User: The target is a MoaF-like domain-containing protein: MKSNPFEGKSAEIKFDSGLQFRIDFLPDNQLRWTSIREEDAGATDVESIHFEEYPGGIYSIDWVEESGLCVSYTVDVPNNYVKSFMTFTDENYRGGRRPFTHEGPFHFITENS

The starting design is a 67-residue minibinder: GRYIPEEMKLKTASGKTITVINILREDDKTGERTYARHQVFDENGNLLLDTKSPTIAVFKLELILQQ

The two are predicted to dock like this:
């Protein structure tokens, strides 16, 4: 039995960077992200995530992508918002990792499949 | 499968021209188009970025454009 309360749900995120994703929360602490912005609609992969619940409907969702992108979402479900901290490899940056962030609306999709 | 490139020319902050290529792949049987990758080249044709990650493409392109 999975303890992740997002399992079986899908969400849509519109980041202030212009990136937009559908997120499908899958069994076994996985998610599928799918880009929905025009420039790369349909780009997708499945990630193994670390999922943590905090008081007040706040969640942490963290993963590392095949590309080496490291992602840490902080999701505020009551306010329908997500903030993402990310790094990618940049050997000229402190610790070899360049950090950046974006944030935006997060909404569960009311009709799945 | 057929590759469908979408090309644009952009200017960096210093006025250098770069070429951005967004590539889709079309399935031979279904006609479905799937994202393949983003590439960015400098004005001399040197590869600056080649990634399947939409996120890396956006943020690295922003860094390139600040040059």
């Amino acid at each position: 039995m999975k303890s992740n309360p997002f399992e079986g749900k899908s969400a849509e995120i519109k980041f202030d960077s212009g990136l937009q994703f559908r997120i499908d929360f899958l069994p076994d602490n996985q998610l599928r992200w799918t880009s929905i912005r025009e420039e790369d609609a349909g780009a997708t992969d499945v990630e193994s995530i670390h999922f943590e619940e905090y008081p007040g409907g706040i969640y942490s969702i963290d993963w590392v992508e095949e590309s080496g992108l490291c992602v840490s979402y902080t999701v505020d479900v009551p306010n329908n918002y997500v903030k993402s901290f990310m790094t990618f490899t940049d050997e000229n940056y402190r610790g070899g990792r360049r950090p950046f962030t974006h944030e935006g609306p997060f909404h569960f999709i009311t009709e799945n499949s | 499968g057929r590759y469908i490139p979408e090309e644009m020319k952009l200017k960096t902050a210093s006025g250098k021209t770069i070429t951005v290529i967004n590539i889709l792949r079309e399935d031979d049987k279904t006609g479905e188009r799937t994202y393949a990758r983003h590439q960015v080249f400098d004005e001399n044709g040197n590869l600056l970025l080649d990634t399947k990650s939409p996120t890396i493409a956006v943020f690295k392109l922003e860094l390139i454009l600040q040059q």

How does it sit?

Expert: The binder's helix lies against a largely hydrophobic sheet. Its Pro54 meets target Trp33, Thr55 and Ile56 meet target Leu69, and Phe59, Lys60 and Leu63 cover the area around target Met86, Phe88 and Phe100. From a binder strand, His38 hydrogen-bonds to target Asp40. All structures and outcomes here are computed, with no experimental confirmation.

User: Where does His38 to Met land relative to this baseline?

Expert: On par in the prediction, so it is not kept. Methionine still touches target Asp40 but loses the hydrogen bond. The pose shifts, bringing binder Met8 and Leu10 against target Glu39, which may compensate.

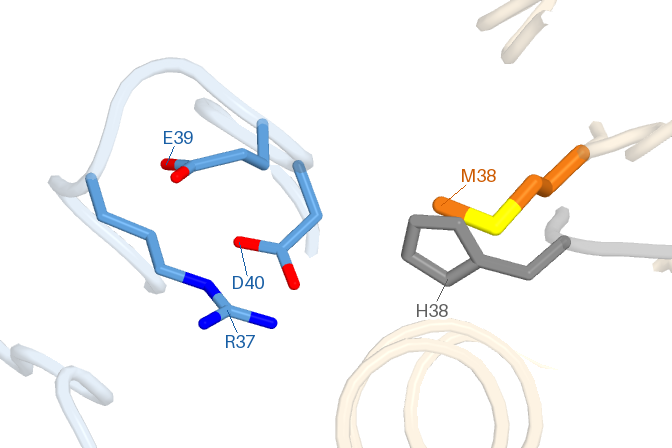
His38 to Met, with the old side chain gray, the new one orange, and target Arg37, Glu39 and Asp40 blue. Each close-up shows one of several predicted models, with close polar atoms joined by dashes; the text goes by what most predictions agree on, which may be fewer bonds.

User: Compare Ile56 to Val plus Leu63 to Phe with the baseline: which should bind more tightly?

Expert: The baseline is predicted to. The shorter valine only grazes target Leu69, and Phe63 keeps target Arg98 but loses Phe88. Either loss of hydrophobic contact could be responsible.

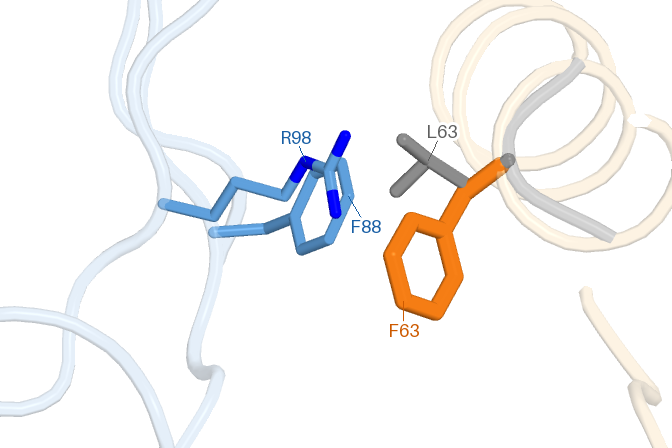
Leu63 to Phe, with target Phe88 and Arg98.

User: Is Ile56 to Lys, Phe59 to Leu and Lys60 to Arg an improvement or a regression?

Expert: A large predicted regression. The original residues touch a patch including target Leu69, Met86, Phe88 and Phe100. The variant cannot be placed reliably, so its contacts offer no explanation.

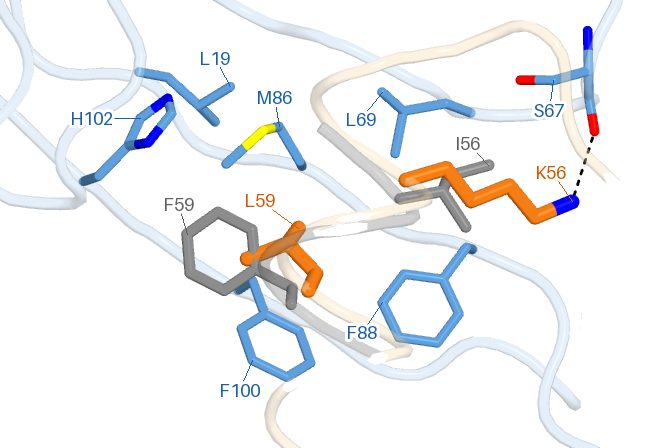
Phe59 to Leu and Ile56 to Lys, with target Leu69, Met86, Phe88 and Phe100.

User: Where does Ile56 to Glu with Glu62 to Gln land?

Expert: Below the baseline, as modelled. In a shifted pose, the previously idle position 62 hydrogen-bonds to target Arg37 and the Ser17 backbone. However, position 56 leaves target Leu69 and binder His38 loses its hydrogen bond, losses that may outweigh the gains.

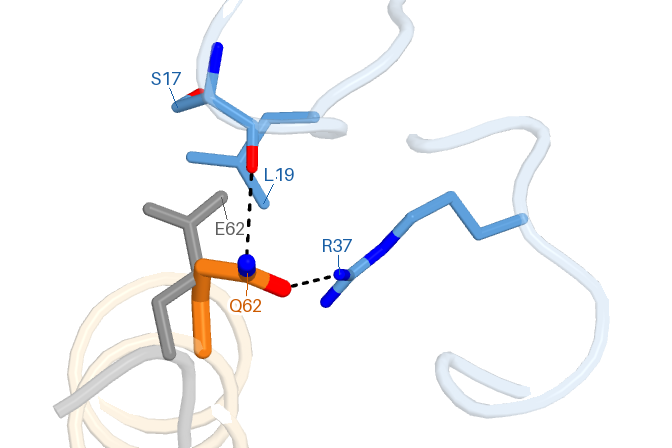
Glu62 to Gln near target Ser17, Leu19 and Arg37, with the old binder laid onto the new pose.

User: Which should bind more tightly, Glu62 to Gln with Leu65 to Lys, or the baseline?

Expert: The variant, by prediction, and it becomes the baseline. Neither position holds a steady contact before or after, so contacts don't explain it. A more positive binder might suit the target's acidic Glu38, Glu39 and Asp40.

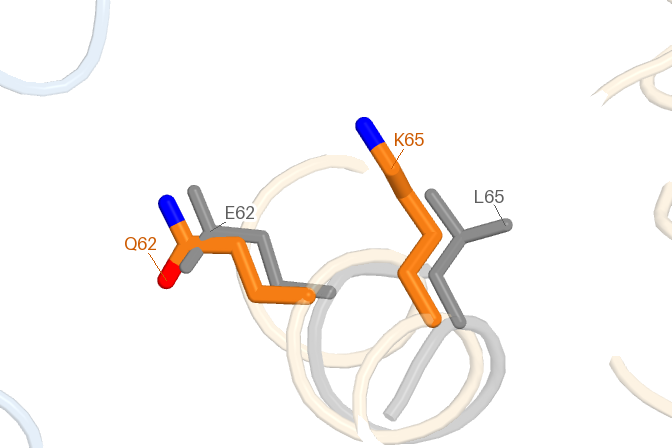
Glu62 to Gln and Leu65 to Lys, with no target residue close enough to draw.

User: Do His38 to Tyr, Ser53 to Trp and Val58 to Glu together improve the design or set it back?

Expert: They set it far back in the prediction, leaving no dependable pose. Before, His38 bonds to target Asp40, Ser53 brushes target Glu65 and Ser67, and Val58 rests on target Leu19. Added bulk, or a charge beside that leucine, could be at fault.

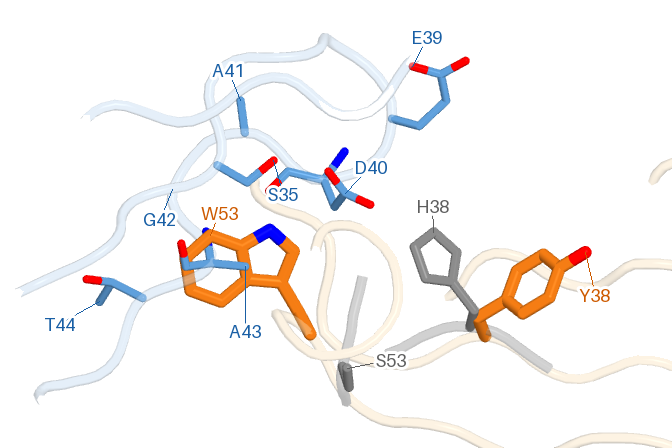
His38 to Tyr and Ser53 to Trp, laid onto the earlier pose near target Glu39, Asp40 and Ala43.

User: Where does Thr55 to Gly, Ile56 to Glu and Phe59 to Leu land?

Expert: Above the baseline in the prediction, and all three carry forward. Positions 55 and 56 largely release target Leu69, while position 59 trades target Met86 and His102 for Leu69 and Phe88, keeping Phe100. The binder shifts, losing its His38 hydrogen bond and setting Met8 and Leu10 against target Glu39. Smaller side chains may permit this reseating, though no single substitution can be credited.

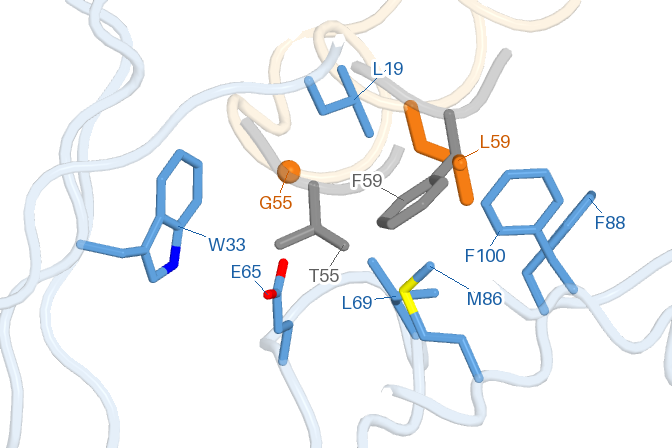
Phe59 to Leu and Thr55 to Gly near target Trp33, Leu69, Phe88 and Phe100, with the old binder laid onto the new pose.

User: Compare His38 to Met with this baseline: which should bind more tightly?

Expert: The variant is predicted to, and it is kept. His38 now has no steady contact, and methionine lightly touches target Glu39 and Asp40. The same substitution makes no clear difference in the starting design, perhaps because there it costs a hydrogen bond.

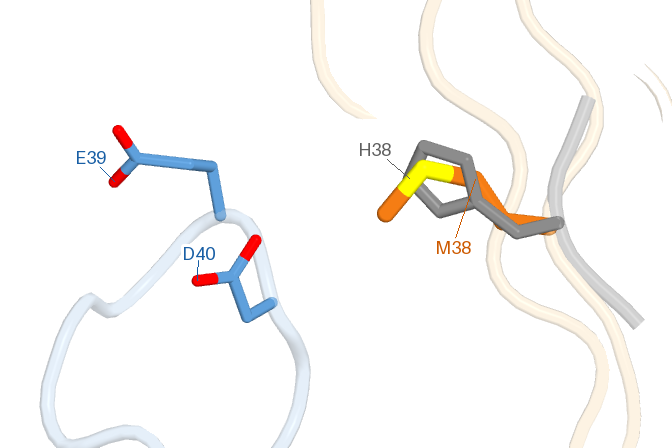
His38 to Met, with target Glu39 and Asp40.

User: Is Leu61 to Phe with Leu63 to Ile an improvement or a regression?

Expert: A large computed regression. Leu61 lies against target Glu39, and Leu63 against target Phe88 and Phe100. The variant sits differently, and neither replacement keeps a steady contact.

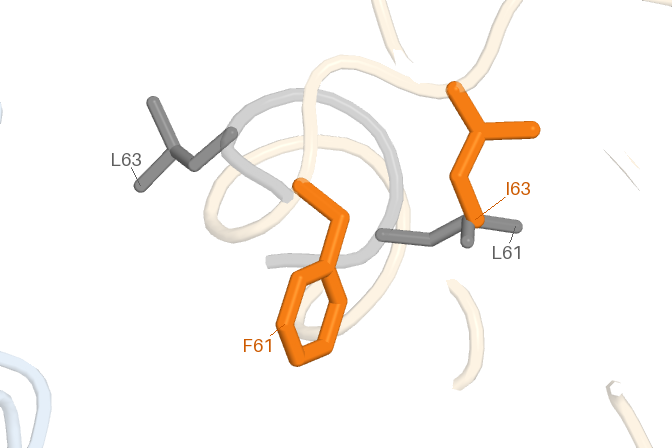
Leu63 to Ile and Leu61 to Phe, with the old binder laid onto the new pose.

User: Where does Leu24 to Pro land?

Expert: Below the baseline, as modelled. Only a faint touch on target Ala41 is lost. Proline lacks a backbone amide hydrogen, so it may instead do harm by disturbing the binder's second strand.

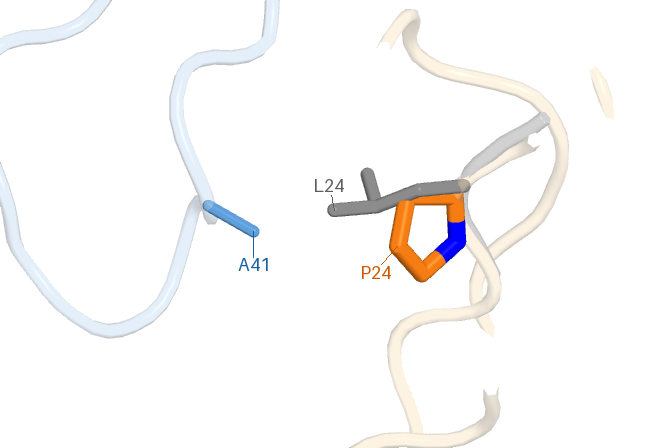
Leu24 to Pro, with target Ala41.

User: Take Asn22 to His, Leu59 to Trp and Lys65 to Tyr: does variant or baseline look tighter?

Expert: The baseline, by a wide predicted margin. His22 retains the hydrogen bond to the target's Glu39 backbone, and Trp59 adds target Leu19 and Met86. But Tyr65 gives up the salt bridge Lys65 now makes with target Glu39, and binder Val58 loses its backbone bond to target Arg37. Broader hydrophobic contact apparently cannot compensate.

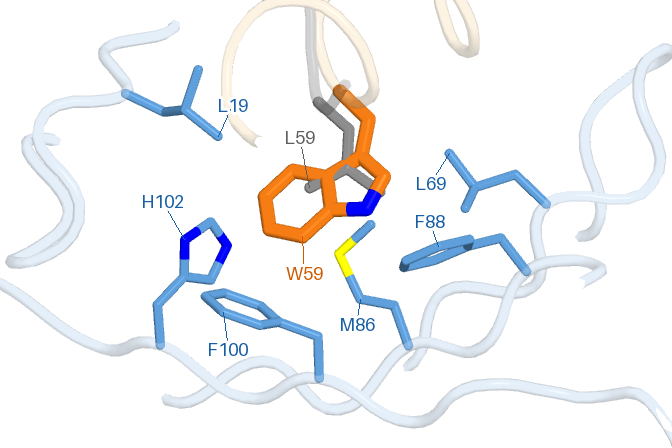
Leu59 to Trp, with target Leu19, Met86, Phe88 and Phe100.

User: Is Leu61 to Phe alone a step forward or back?

Expert: A long step back in the prediction. Position 61 loses target Glu39, and binder Val58 loses target Trp33, despite new contacts elsewhere. The ring probably fits poorly, which could also account for the result alongside Leu63 to Ile.

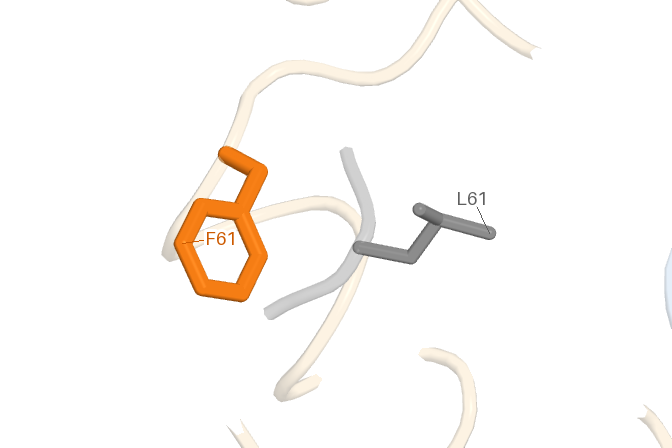
Leu61 to Phe, with the old binder laid onto the new pose.

User: Where does Leu61 to Gln with Lys65 to Thr land?

Expert: Below the baseline, by prediction. Gln61 swaps contact with target Glu39 for a hydrogen bond to Asp40. Thr65 removes a positive charge near target Arg37, but also the salt bridge. Releasing Glu39 at both positions may be the cost.

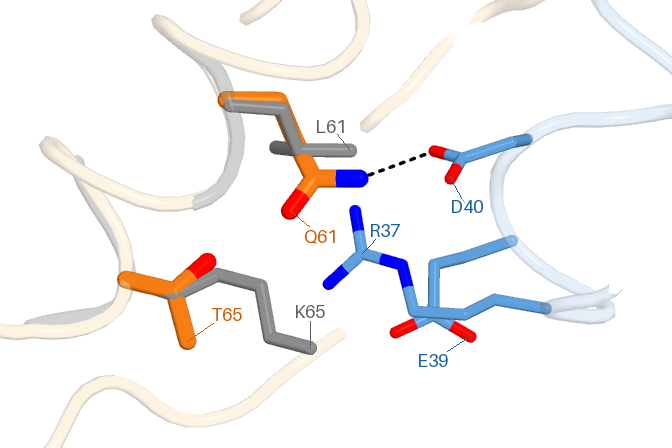
Leu61 to Gln and Lys65 to Thr, with target Arg37, Glu39 and Asp40.

User: Which should bind more tightly, Gly55 to Asn with Val58 to Tyr, or the baseline?

Expert: The baseline is predicted to, by far. Gly55 skims target Trp33, Glu65 and Leu69, and Val58 nestles against target Phe21, Trp33 and Asp40. Larger residues may not fit, though the variant's placement is too uncertain to tell.

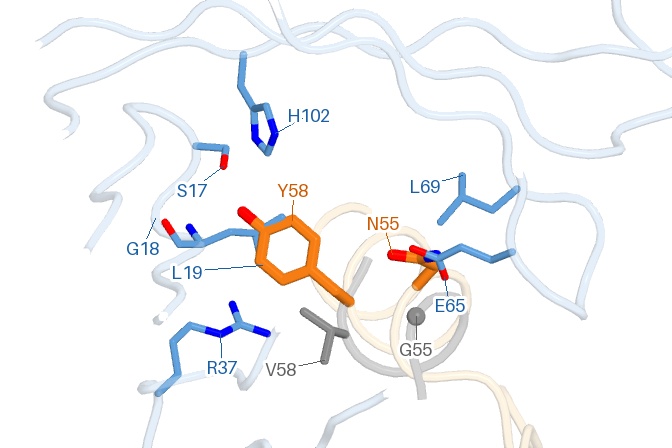
Val58 to Tyr and Gly55 to Asn, laid onto the earlier pose near target Leu19, Arg37, Glu65 and Leu69.

User: Is Gln62 to Thr an improvement or a regression?

Expert: Neither in the prediction, so glutamine stays. Threonine loses the hydrogen bond to the target's Ser17 backbone but still touches target Leu19 and bonds to Arg37, which seems sufficient.

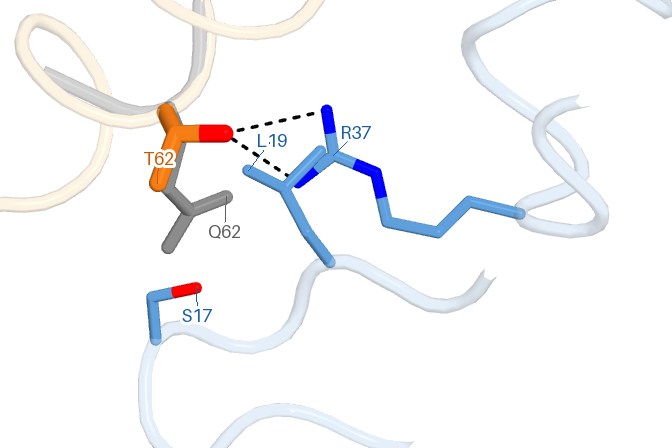
Gln62 to Thr, with target Ser17, Leu19 and Arg37.

User: Where does Met38 to Gln with Leu61 to Met land?

Expert: Below the baseline, as computed. Position 38 stays marginal and Met61 still meets target Glu39. The cost may be indirect, since binder Met8 leaves target Glu38 and the binder's Val58 backbone loses its bond to target Arg37.

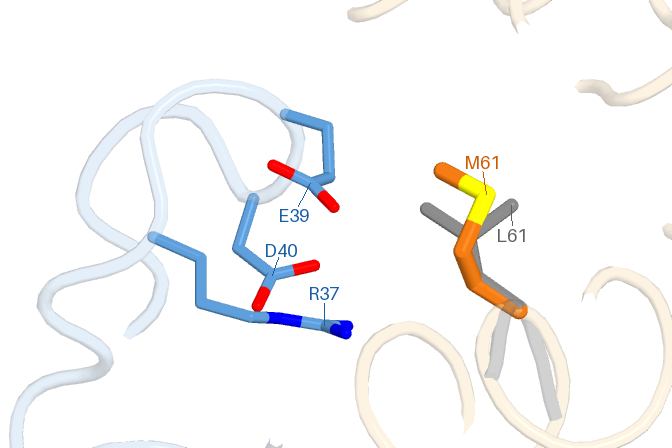
Leu61 to Met, with target Arg37, Glu39 and Asp40.

User: Compare Met8 to Gln plus Leu61 to Ile with the baseline: which looks tighter?

Expert: The baseline, by a large predicted margin. Gln8 keeps target Glu39 but loses Glu38, while Ile61 leaves target Glu39 and only brushes Arg37 and Asp40. Both may loosen packing against the target's acidic helix, and their effects cannot be separated.

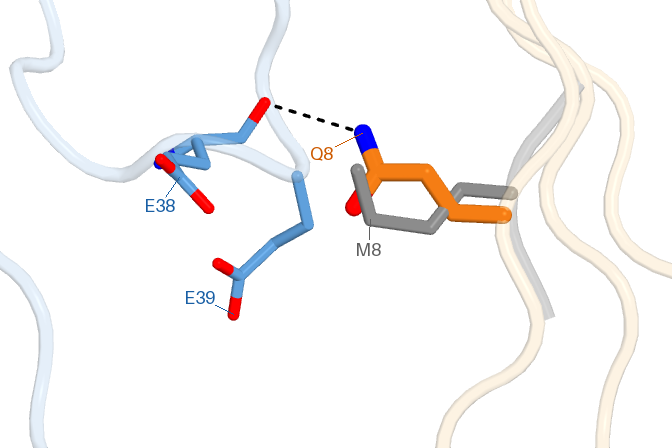
Met8 to Gln, with target Glu38 and Glu39.

User: Which design is best overall?

Expert: This one, predicted to be far better than the start, with a confidently modelled interface: GRYIPEEMKLKTASGKTITVINILREDDKTGERTYARMQVFDENGNLLLDTKSPGEAVLKLQLIKQQ

It carries His38 to Met, Thr55 to Gly, Ile56 to Glu, Phe59 to Leu, Glu62 to Gln and Leu65 to Lys.

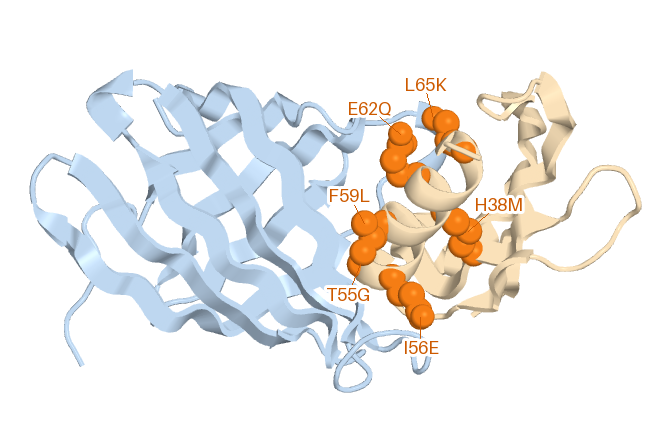
The final complex, with the target pale blue, the binder pale orange and the changed side chains as orange spheres.

User: What does this target want from a binder?

Expert: The predictions favor modestly sized hydrophobic side chains on the target's aromatics: binder Pro54 and Val58 on Trp33, and binder Leu59 and Leu63 on Phe88 and Phe100, with glycine at 55 perhaps making room. They also favor surrounding target Glu39 with binder Met8, Leu10 and Leu61, a hydrogen bond from Asn22 and a salt bridge from Lys65. Glutamine or threonine at binder position 62 serves target Arg37, and methionine suits position 38 in this pose.

They argue against proline at binder position 24 and phenylalanine at 61, where every variant replacing leucine fares worse. Extra bulk at 55, 58 or 59 and the loss of Lys65 also look unfavorable, though that evidence comes only from combined substitutions.